# Editing a nanobody against a Herelleviridae Toprim domain-containing protein

The target is a Toprim domain-containing protein from Herelleviridae, possibly one domain of it: MVSVFIVEGWNDDKQLKFTYPDKLETIVTNGTKWHWKIRDKIQAKLDEGKQVYILTDPDAPGQAIADWLKSFFPELVQIDVPKEKACCMTGKRMKYGVEYMSRKDIRDMIGHLID

The starting nanobody, numbered sequentially rather than by an antibody scheme, is: QVQLQESGGGLVQAGGSLRLSCAASGRLSDFEAVAWFRQTPGKEREFVAAINLRRGVTLYADSVKGRLTISRGNAKNTVSLQMNVLKPDDTAVYYCAADKRGSRYYLDYWGQGTQVTVSS

The two are predicted to dock like this:
């Protein structure tokens, strides 16, 4: 059974699939724009018997999305994203996300969840 | 049919406050979530804030975080959006929408909207 990872953006999706081609699925929240549509997607994957994990950005907005999802699906496991390996300085601010992680660090983080 | 009706819109000076209300004709307990969206002419509706009615967990768009607060209203079957430190960019039609428990379609219930205008 292929594991499903809930991520915030398409660049997170791209980096995960670059690391594990054809070995995982994602549900992309697209920030807060799509939160009200995500619940059906999550339920469908759960109904298929798949394991679904929350892998949102390790920052305050990402935690708010995680808490929101867990309010509807308390059984979802949130993966601890190591902030120091998931960051990038862009202009004047530090940004966080799986998109900034190396493939090695992604494997260290979720490899035990991939068949 | 369940209907949603927004109220509390109007004209306000920049830096001012408004409290929007969303009233449901049925029981709010029939819904899992209520959300506020806003729309300016020629643009797609933009998510503003949402609340899970059973758990009380809230979610806010980055553009409004710290200035807007969604909560259950004081009146029965209402949800409020308290809007503080308003900016001209907050000018829009504000819609409430609701997500009924067990529905296949998310946010199947929408109000008709209330205009908020923030003058500089």
């Amino acid at each position: 059974m292929v594991s499903v990872f809930i991520v915030e953006g398409w660049n997170d999706d791209k980096q995960l699939k670059f690391t594990y081609p054809d070995k995982l699925e994602t549900i992309v929240t697209n920030g807060t724009k799509w939160h009200w549509k995500i619940r059906d997607k999550i339920q469908a994957k759960l109904d298929e018997g798949k394991q679904v994990y929350i892998l949102t950005d390790p920052d305050a907005p990402g935690q708010a999305i995680a808490d929101w999802l867990k309010s509807f699906f308390p059984e979802l496991v949130q993966i601890d994203v190591p902030k120091e390996k998931a960051c990038c300085m862009t202009g004047k601010r530090m940004k966080y996300g799986v998109e900034y992680m190396s493939r090695k660090d992604i494997r260290d983080m979720i490899g035990h969840l991939i068949d | 049919q369940v209907q949603l009706q927004e109220s509390g819109g109007g004209l306000v000076q920049a830096g001012g406050s408004l409290r929007l209300s969303c009233a449901a004709s049925g029981r709010l307990s029939d819904f899992e979530a209520v959300a506020w969206f806003r729309q300016t002419p020629g643009k797609e509706r933009e998510f503003v804030a949402a609340i899970n009615l059973r758990r009380g967990v809230t979610l806010y768009a980055d553009s409004v975080k710290g200035r807007l607060t969604i909560s259950r209203g004081n009146a029965k079957n209402t949800v409020s959006l308290q809007m503080n430190v308003l900016k001209p960019d907050d000018t829009a039609v504000y819609y409430c929408a609701a997500d009924k428990r067990g529905s296949r379609y998310y946010l199947d219930y929408w109000g008709q909207g209330t205009q908020v205008t923030v003058s500089s």

Every structure here is a model of the two proteins together, and every binding outcome is a prediction drawn from such models.

1. The starting design is the reference for the first step, Arg54→Ser in the binder's CDR2. Arg54 makes no lasting contact with the target. The edit is computed to be neutral, and the reference stands. Serine makes no contact either, so there is probably little to gain or lose here.

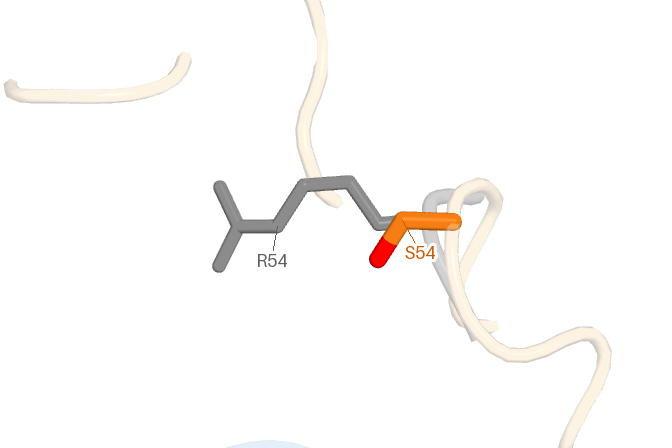
Arg54→Ser has no target residue near enough to draw; close-ups show old side chains in gray, new ones in orange and target residues in blue. Dashes in these pictures mark polar contacts in a single prediction; a bond that most other predictions lack is treated as absent in the text.

2. Asn52→Asp + Arg55→Phe + Tyr106→His changes CDR2 and CDR3 together. Asn52 rests against the target's Trp68, Ser71 and Phe72 and hydrogen-bonds to Ser71. Arg55 also touches Ser71, while Tyr106 lies on the target's Trp36 and Asp40. The combination is expected to hurt badly and is dropped. The variant has no reliable placement on the target. Burying a charge at binder position 52 could be costly, but these edits cannot be judged separately.

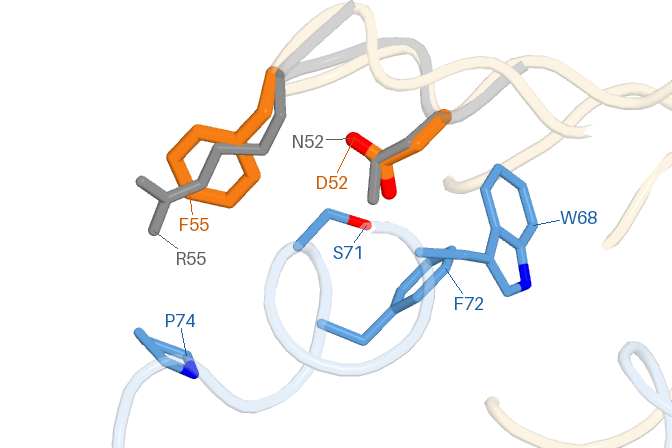
Asn52→Asp and Arg55→Phe are overlaid on the reference pose, near target Trp68, Ser71, Phe72 and Pro74.

3. Leu59→Ile alters a CDR2 residue nestled against the target's Ala64, Ile65 and Trp68. It is computed to be unfavorable, so leucine stays. Isoleucine keeps Ile65 and Trp68 but loses Ala64, and the salt bridge from binder Glu32 to target Arg39 also disappears. The two side chains are equally large and similarly greasy, which suggests that isoleucine's branch close to the backbone is the wrong shape.

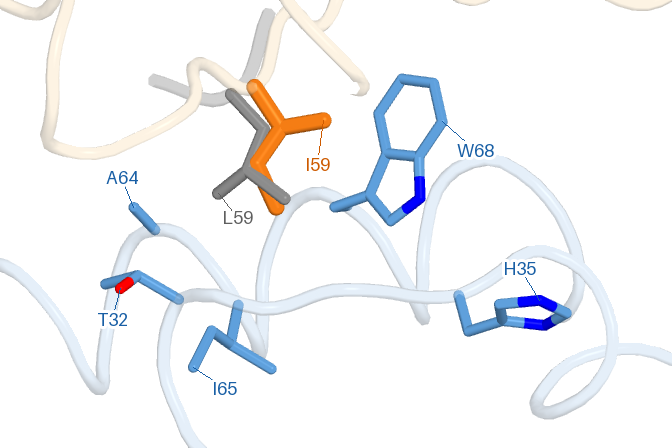
Leu59→Ile appears with target Thr32, His35, Ala64, Ile65 and Trp68.

4. In CDR3, Leu107→Pro replaces a residue that leans on the target's Trp36. No real change is expected, and the reference is kept. Proline reaches the same tryptophan, so a compact nonpolar ring seems to serve about as well as leucine.

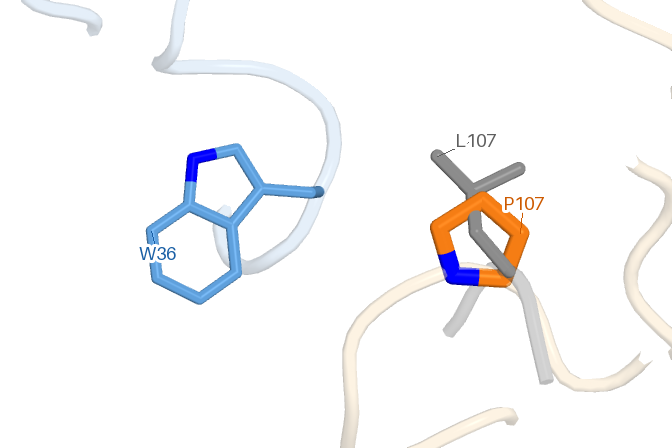
Leu107→Pro is drawn beside target Trp36.

5. Asn52→Phe returns to the CDR2 residue that hydrogen-bonds to target Ser71 between Trp68 and Phe72. Alone, this edit is computed to be strongly unfavorable, and it is discarded. The model finds no convincing way to dock the variant. Aromatic neighbors might seem to invite another ring, but phenylalanine cannot make the hydrogen bond and is probably too bulky.

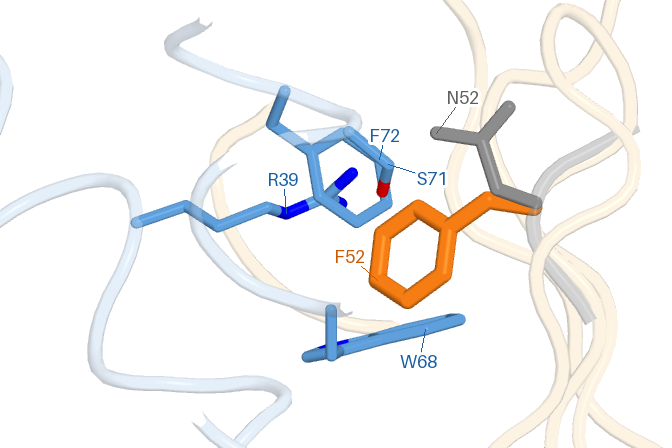
Asn52→Phe is overlaid on the reference pose, with target Arg39, Trp68, Ser71 and Phe72.

6. Leu59→Ser puts a small polar residue where the binder meets the target's Ala64, Ile65 and Trp68. This is expected to hurt severely, and the reference remains. No dependable complex emerges. Serine would probably leave this hydrophobic patch poorly covered and set a hydroxyl among nonpolar groups.

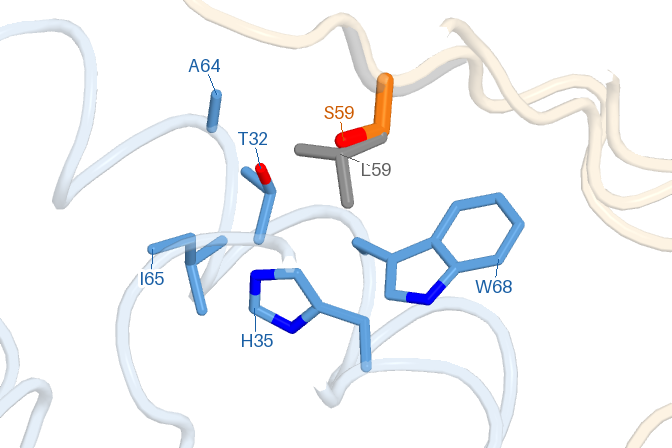
Leu59→Ser is overlaid on the reference pose, facing target Thr32, His35, Ala64, Ile65 and Trp68.

7. Thr58→His changes a CDR2 residue that only grazes the target's Trp68. The step is computed to be unfavorable and is not kept. Histidine grazes Trp68 too, so the contacts do not explain the result. Threonine may help support the strand that carries binder Val57 and Leu59.

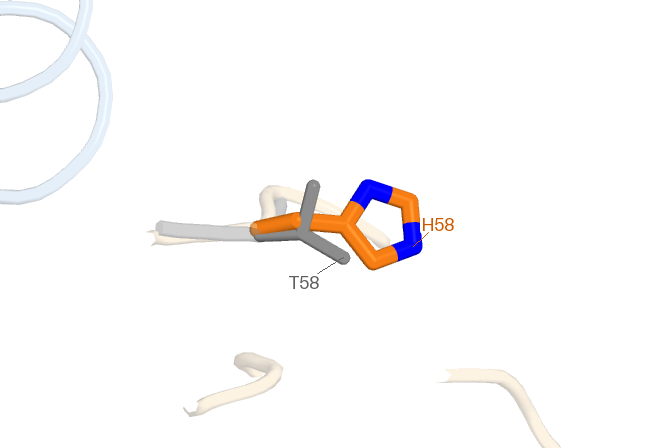
Thr58→His is shown alone, with no target residue close enough to draw.

8. With Leu59→Thr, the binder's contact with target Ala64, Ile65 and Trp68 changes again. A large unfavorable effect is computed, and leucine is retained. The variant's position on the target is uncertain. Threonine combines isoleucine's early branch with serine's polarity and short reach, all plausibly ill suited to this patch.

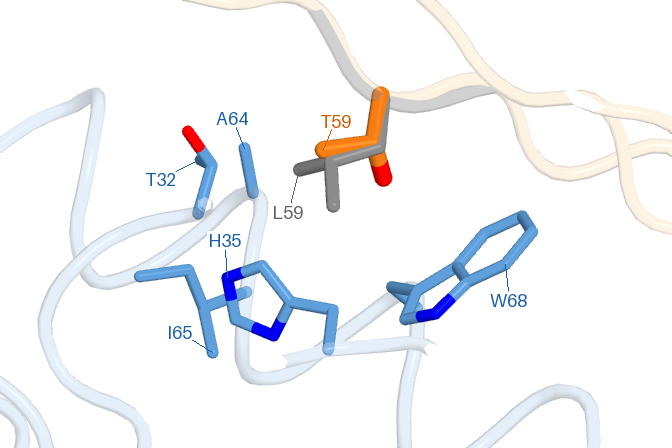
Leu59→Thr is overlaid on the reference pose, beside target Thr32, His35, Ala64, Ile65 and Trp68.

9. Glu32→Phe + Tyr106→Trp + Leu107→Tyr brings large rings into CDR1 and CDR3. Glu32 pairs with target Arg39 and touches Phe72, Tyr106 contacts target Trp36 and Asp40, and Leu107 contacts Trp36. Together the edits are expected to hurt, and none is carried forward. Phe32 keeps Phe72 but cannot form the salt bridge. Trp106 gives up Asp40, lies against Trp36, Arg39 and Phe72, and hydrogen-bonds to the Trp36 backbone. Tyr107 keeps Trp36 and adds a hydrogen bond to target His35, while binder Phe47 also reaches Trp36. The lost polar contacts or crowding may outweigh these gains, though no single edit can be blamed.

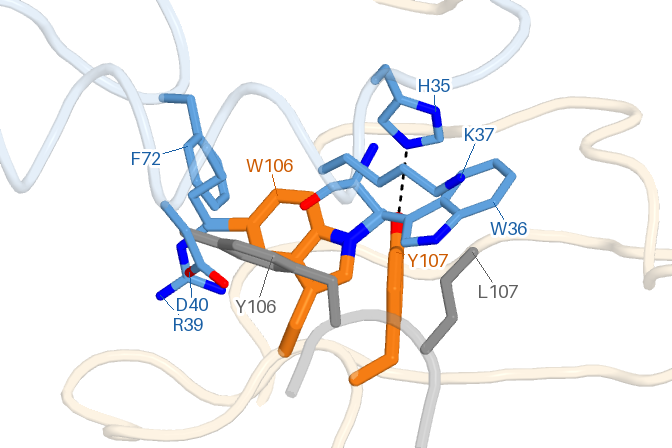
Tyr106→Trp and Leu107→Tyr appear among target His35, Trp36, Lys37, Arg39, Asp40 and Phe72.

10. Leu59→Trp offers the target's Ala64, Ile65 and Trp68 a much larger side chain than the leucine they now touch. It is expected to hurt greatly and is set aside. No trustworthy binding arrangement is found. The indole ring probably overfills the space, so the site appears to need leucine's dimensions as well as its hydrophobicity.

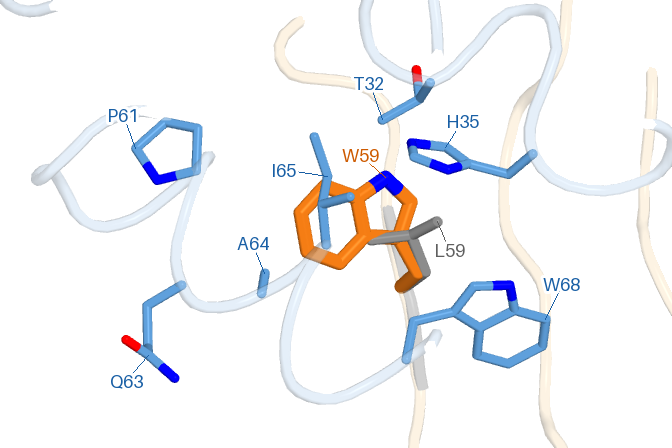
Leu59→Trp is overlaid on the reference pose, with target Thr32, His35, Pro61, Gln63, Ala64, Ile65 and Trp68.

11. The next step is Asn52→Val + Thr58→Trp + Leu107→Glu. In the reference, Asn52 hydrogen-bonds to target Ser71 amid Trp68 and Phe72, Thr58 brushes Trp68, and Leu107 rests on target Trp36. The set is computed to be highly unfavorable, leaving the reference unchanged. The model cannot place this variant with confidence. Valine's inability to make the hydrogen bond is a plausible cause, but the other edits may contribute.

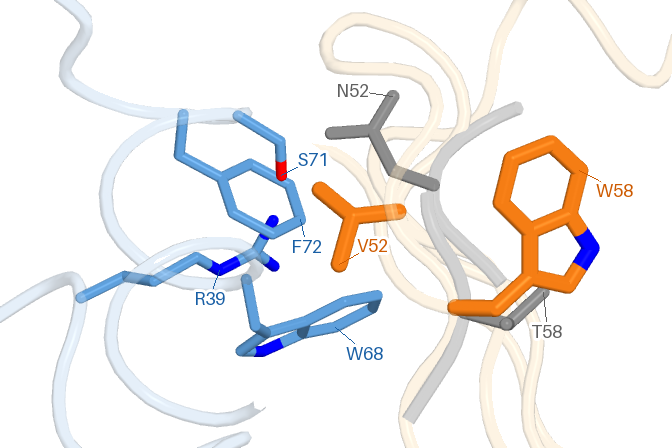
Asn52→Val and Thr58→Trp are overlaid on the reference pose, near target Arg39, Trp68, Ser71 and Phe72.

12. Arg55→Thr shortens a CDR2 side chain that lies against the target's Ser71. The edit is expected to help, and this design becomes the reference. Threonine itself only skims Ser71, but binder Arg54 now hydrogen-bonds to that residue's backbone. Binder Asn52 stops packing against Ser71 while still hydrogen-bonding to it, and binder Val57 loses target Asp67. The smaller residue may let the loop settle into a better hydrogen-bonding geometry.

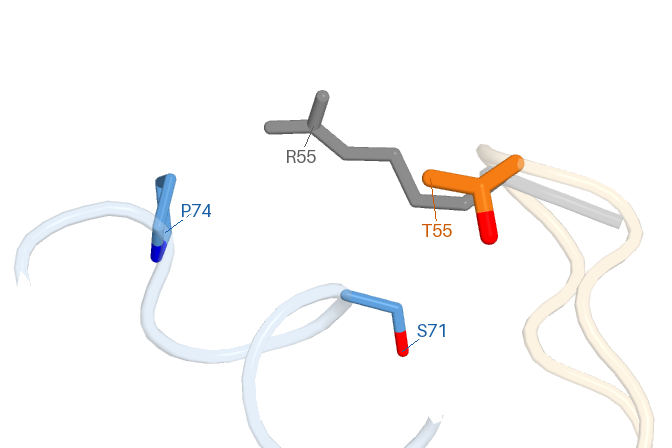
Arg55→Thr is drawn with target Ser71 and Pro74.

13. Asn52→Pro + Leu59→Ala + Tyr106→Arg is made on the new reference. Here Asn52 hydrogen-bonds to the side chain and backbone of target Ser71 and touches Phe72. Leu59 contacts target Thr32, His35, Ala64, Ile65 and Trp68, while Tyr106 is only lightly in touch with Trp36 and Asp40. The trio is expected to hurt badly and is dropped. No credible docked structure results. Earlier single edits make the loss of Asn52 and Leu59 the likely cause, so little can be concluded about Arg106.

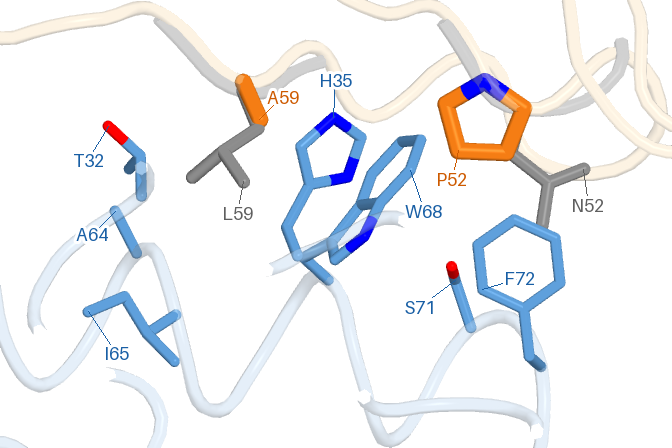
Leu59→Ala and Asn52→Pro are overlaid on the reference pose, with target Thr32, His35, Ala64, Ile65, Trp68, Ser71 and Phe72.

14. Phe31→Leu + Glu32→Leu + Tyr106→Arg spans CDR1 and CDR3. Phe31 has no persistent target contact, Glu32 now touches only target Phe72, and Tyr106 brushes target Trp36 and Asp40. This combination is computed to be favorable and becomes the reference. Leu31 stays clear of the target, Leu32 rests on Phe72, and Arg106 forms a salt bridge with Asp40. Binder Tyr105 also gains contact with target Phe72 and Phe73. A nonpolar partner for the ring and a positive partner for the acid both make chemical sense, but the credit belongs to the set.

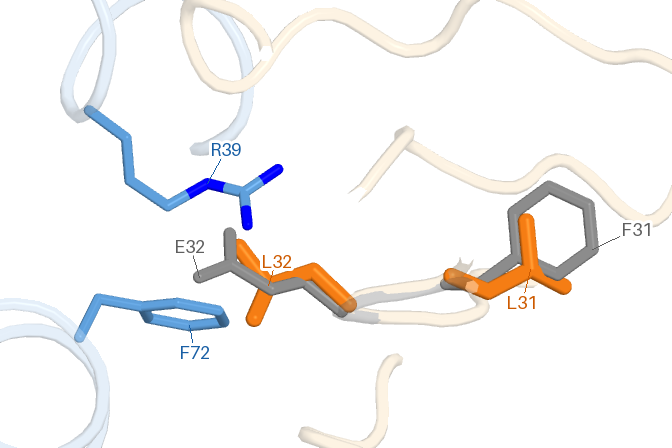
Glu32→Leu and Phe31→Leu are shown with target Arg39 and Phe72.

15. Leu107→Asp places an acid where CDR3 leans on the target's Trp36. The computed effect is about neutral, so the reference keeps leucine. Aspartate makes no lasting contact, and the binder shifts on the target. Its framework residues Ala35, Phe37 and Phe47 meet target Trp34, while its Tyr105 leaves target Arg39, Phe72 and Phe73. These gains and losses may cancel, a reminder that similar outcomes can hide different interfaces.

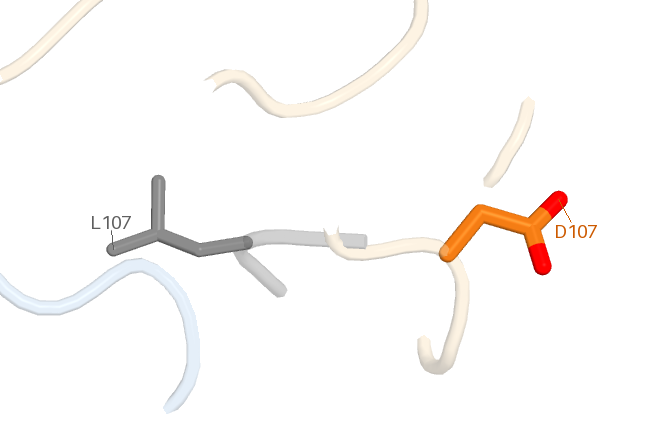
Leu107→Asp is shown with the old binder overlaid on the new pose and no target residue near enough to draw.

16. Ser103→Gly removes a CDR3 side chain that has no steady contact with the target. It is expected to help, and the variant takes over as the reference. Glycine makes no contact either, but binder Tyr105 now reaches target Asp40. Glycine permits backbone angles that other residues find difficult, which may let the loop seat the tyrosine better.

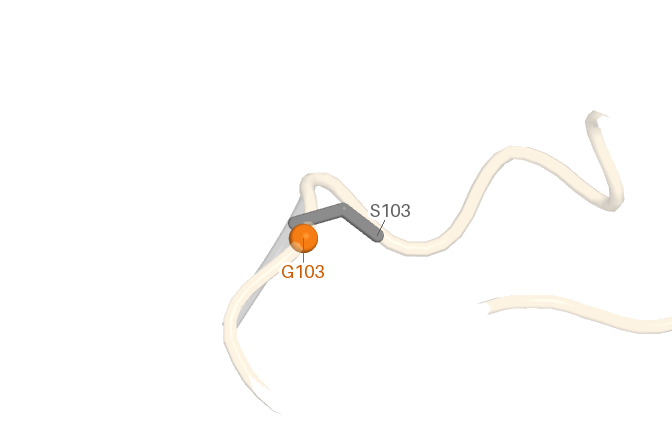
Ser103→Gly appears without target residues, as none is close enough to draw.

17. Tyr105→Lys replaces a CDR3 ring that lies against the target's Arg39, Asp40, Gln43, Phe72 and Phe73. The edit is computed to be unfavorable, and tyrosine stays. Lysine holds no steady contact, even with Asp40 nearby, although binder Asn52 regains target Trp68. A flexible charged chain probably cannot replace a broad ring on this partly aromatic surface.

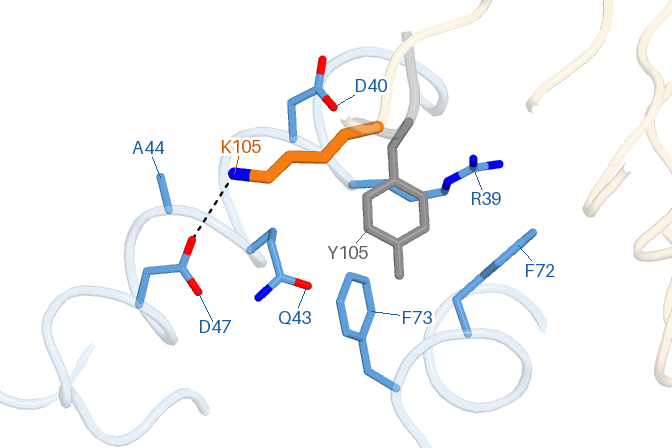
Tyr105→Lys is drawn with target Arg39, Asp40, Gln43, Ala44, Asp47, Phe72 and Phe73.

The best design is the reference from step 16, carrying Phe31→Leu + Glu32→Leu + Arg55→Thr + Ser103→Gly + Tyr106→Arg. It is predicted to be far better than the start, with a confidently modeled interface. Its sequence is: QVQLQESGGGLVQAGGSLRLSCAASGRLSDLLAVAWFRQTPGKEREFVAAINLRTGVTLYADSVKGRLTISRGNAKNTVSLQMNVLKPDDTAVYYCAADKRGGRYRLDYWGQGTQVTVSS

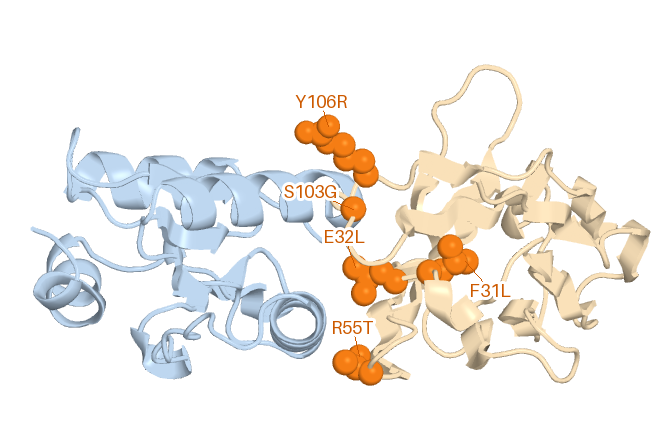
The final complex shows the target in pale blue and the binder in pale orange, with side chains that differ from the start as orange spheres.

The predictions favor a binder that fits this largely helical target surface closely with CDR2. Binder position 59 wants leucine against target Ala64, Ile65 and Trp68, with binder Ala50 and Val57 also covering Trp68. Position 52 wants asparagine to hydrogen-bond to target Ser71. Threonine is favored over arginine at 55, where it accompanies a bond from binder Arg54 to the Ser71 backbone, and over histidine at 58.

Around target Phe72 and Phe73, the models favor tyrosine at binder position 105, helped indirectly by glycine at 103. The best design also covers Phe72 with its Leu32 and Ala33 and matches charges, pairing its Asp99 with target Arg39 and its Arg106 with target Asp40, though none of these was tested alone. Position 107, beside target Trp36, is more forgiving, but an acid there shifts the modeled pose.

The predictions argue against making binder position 59 smaller, larger, more polar or differently branched, giving up the hydrogen bonds at 52, or trading the ring at 105 for lysine. They also caution against adding several bulky aromatics merely to touch more of the target.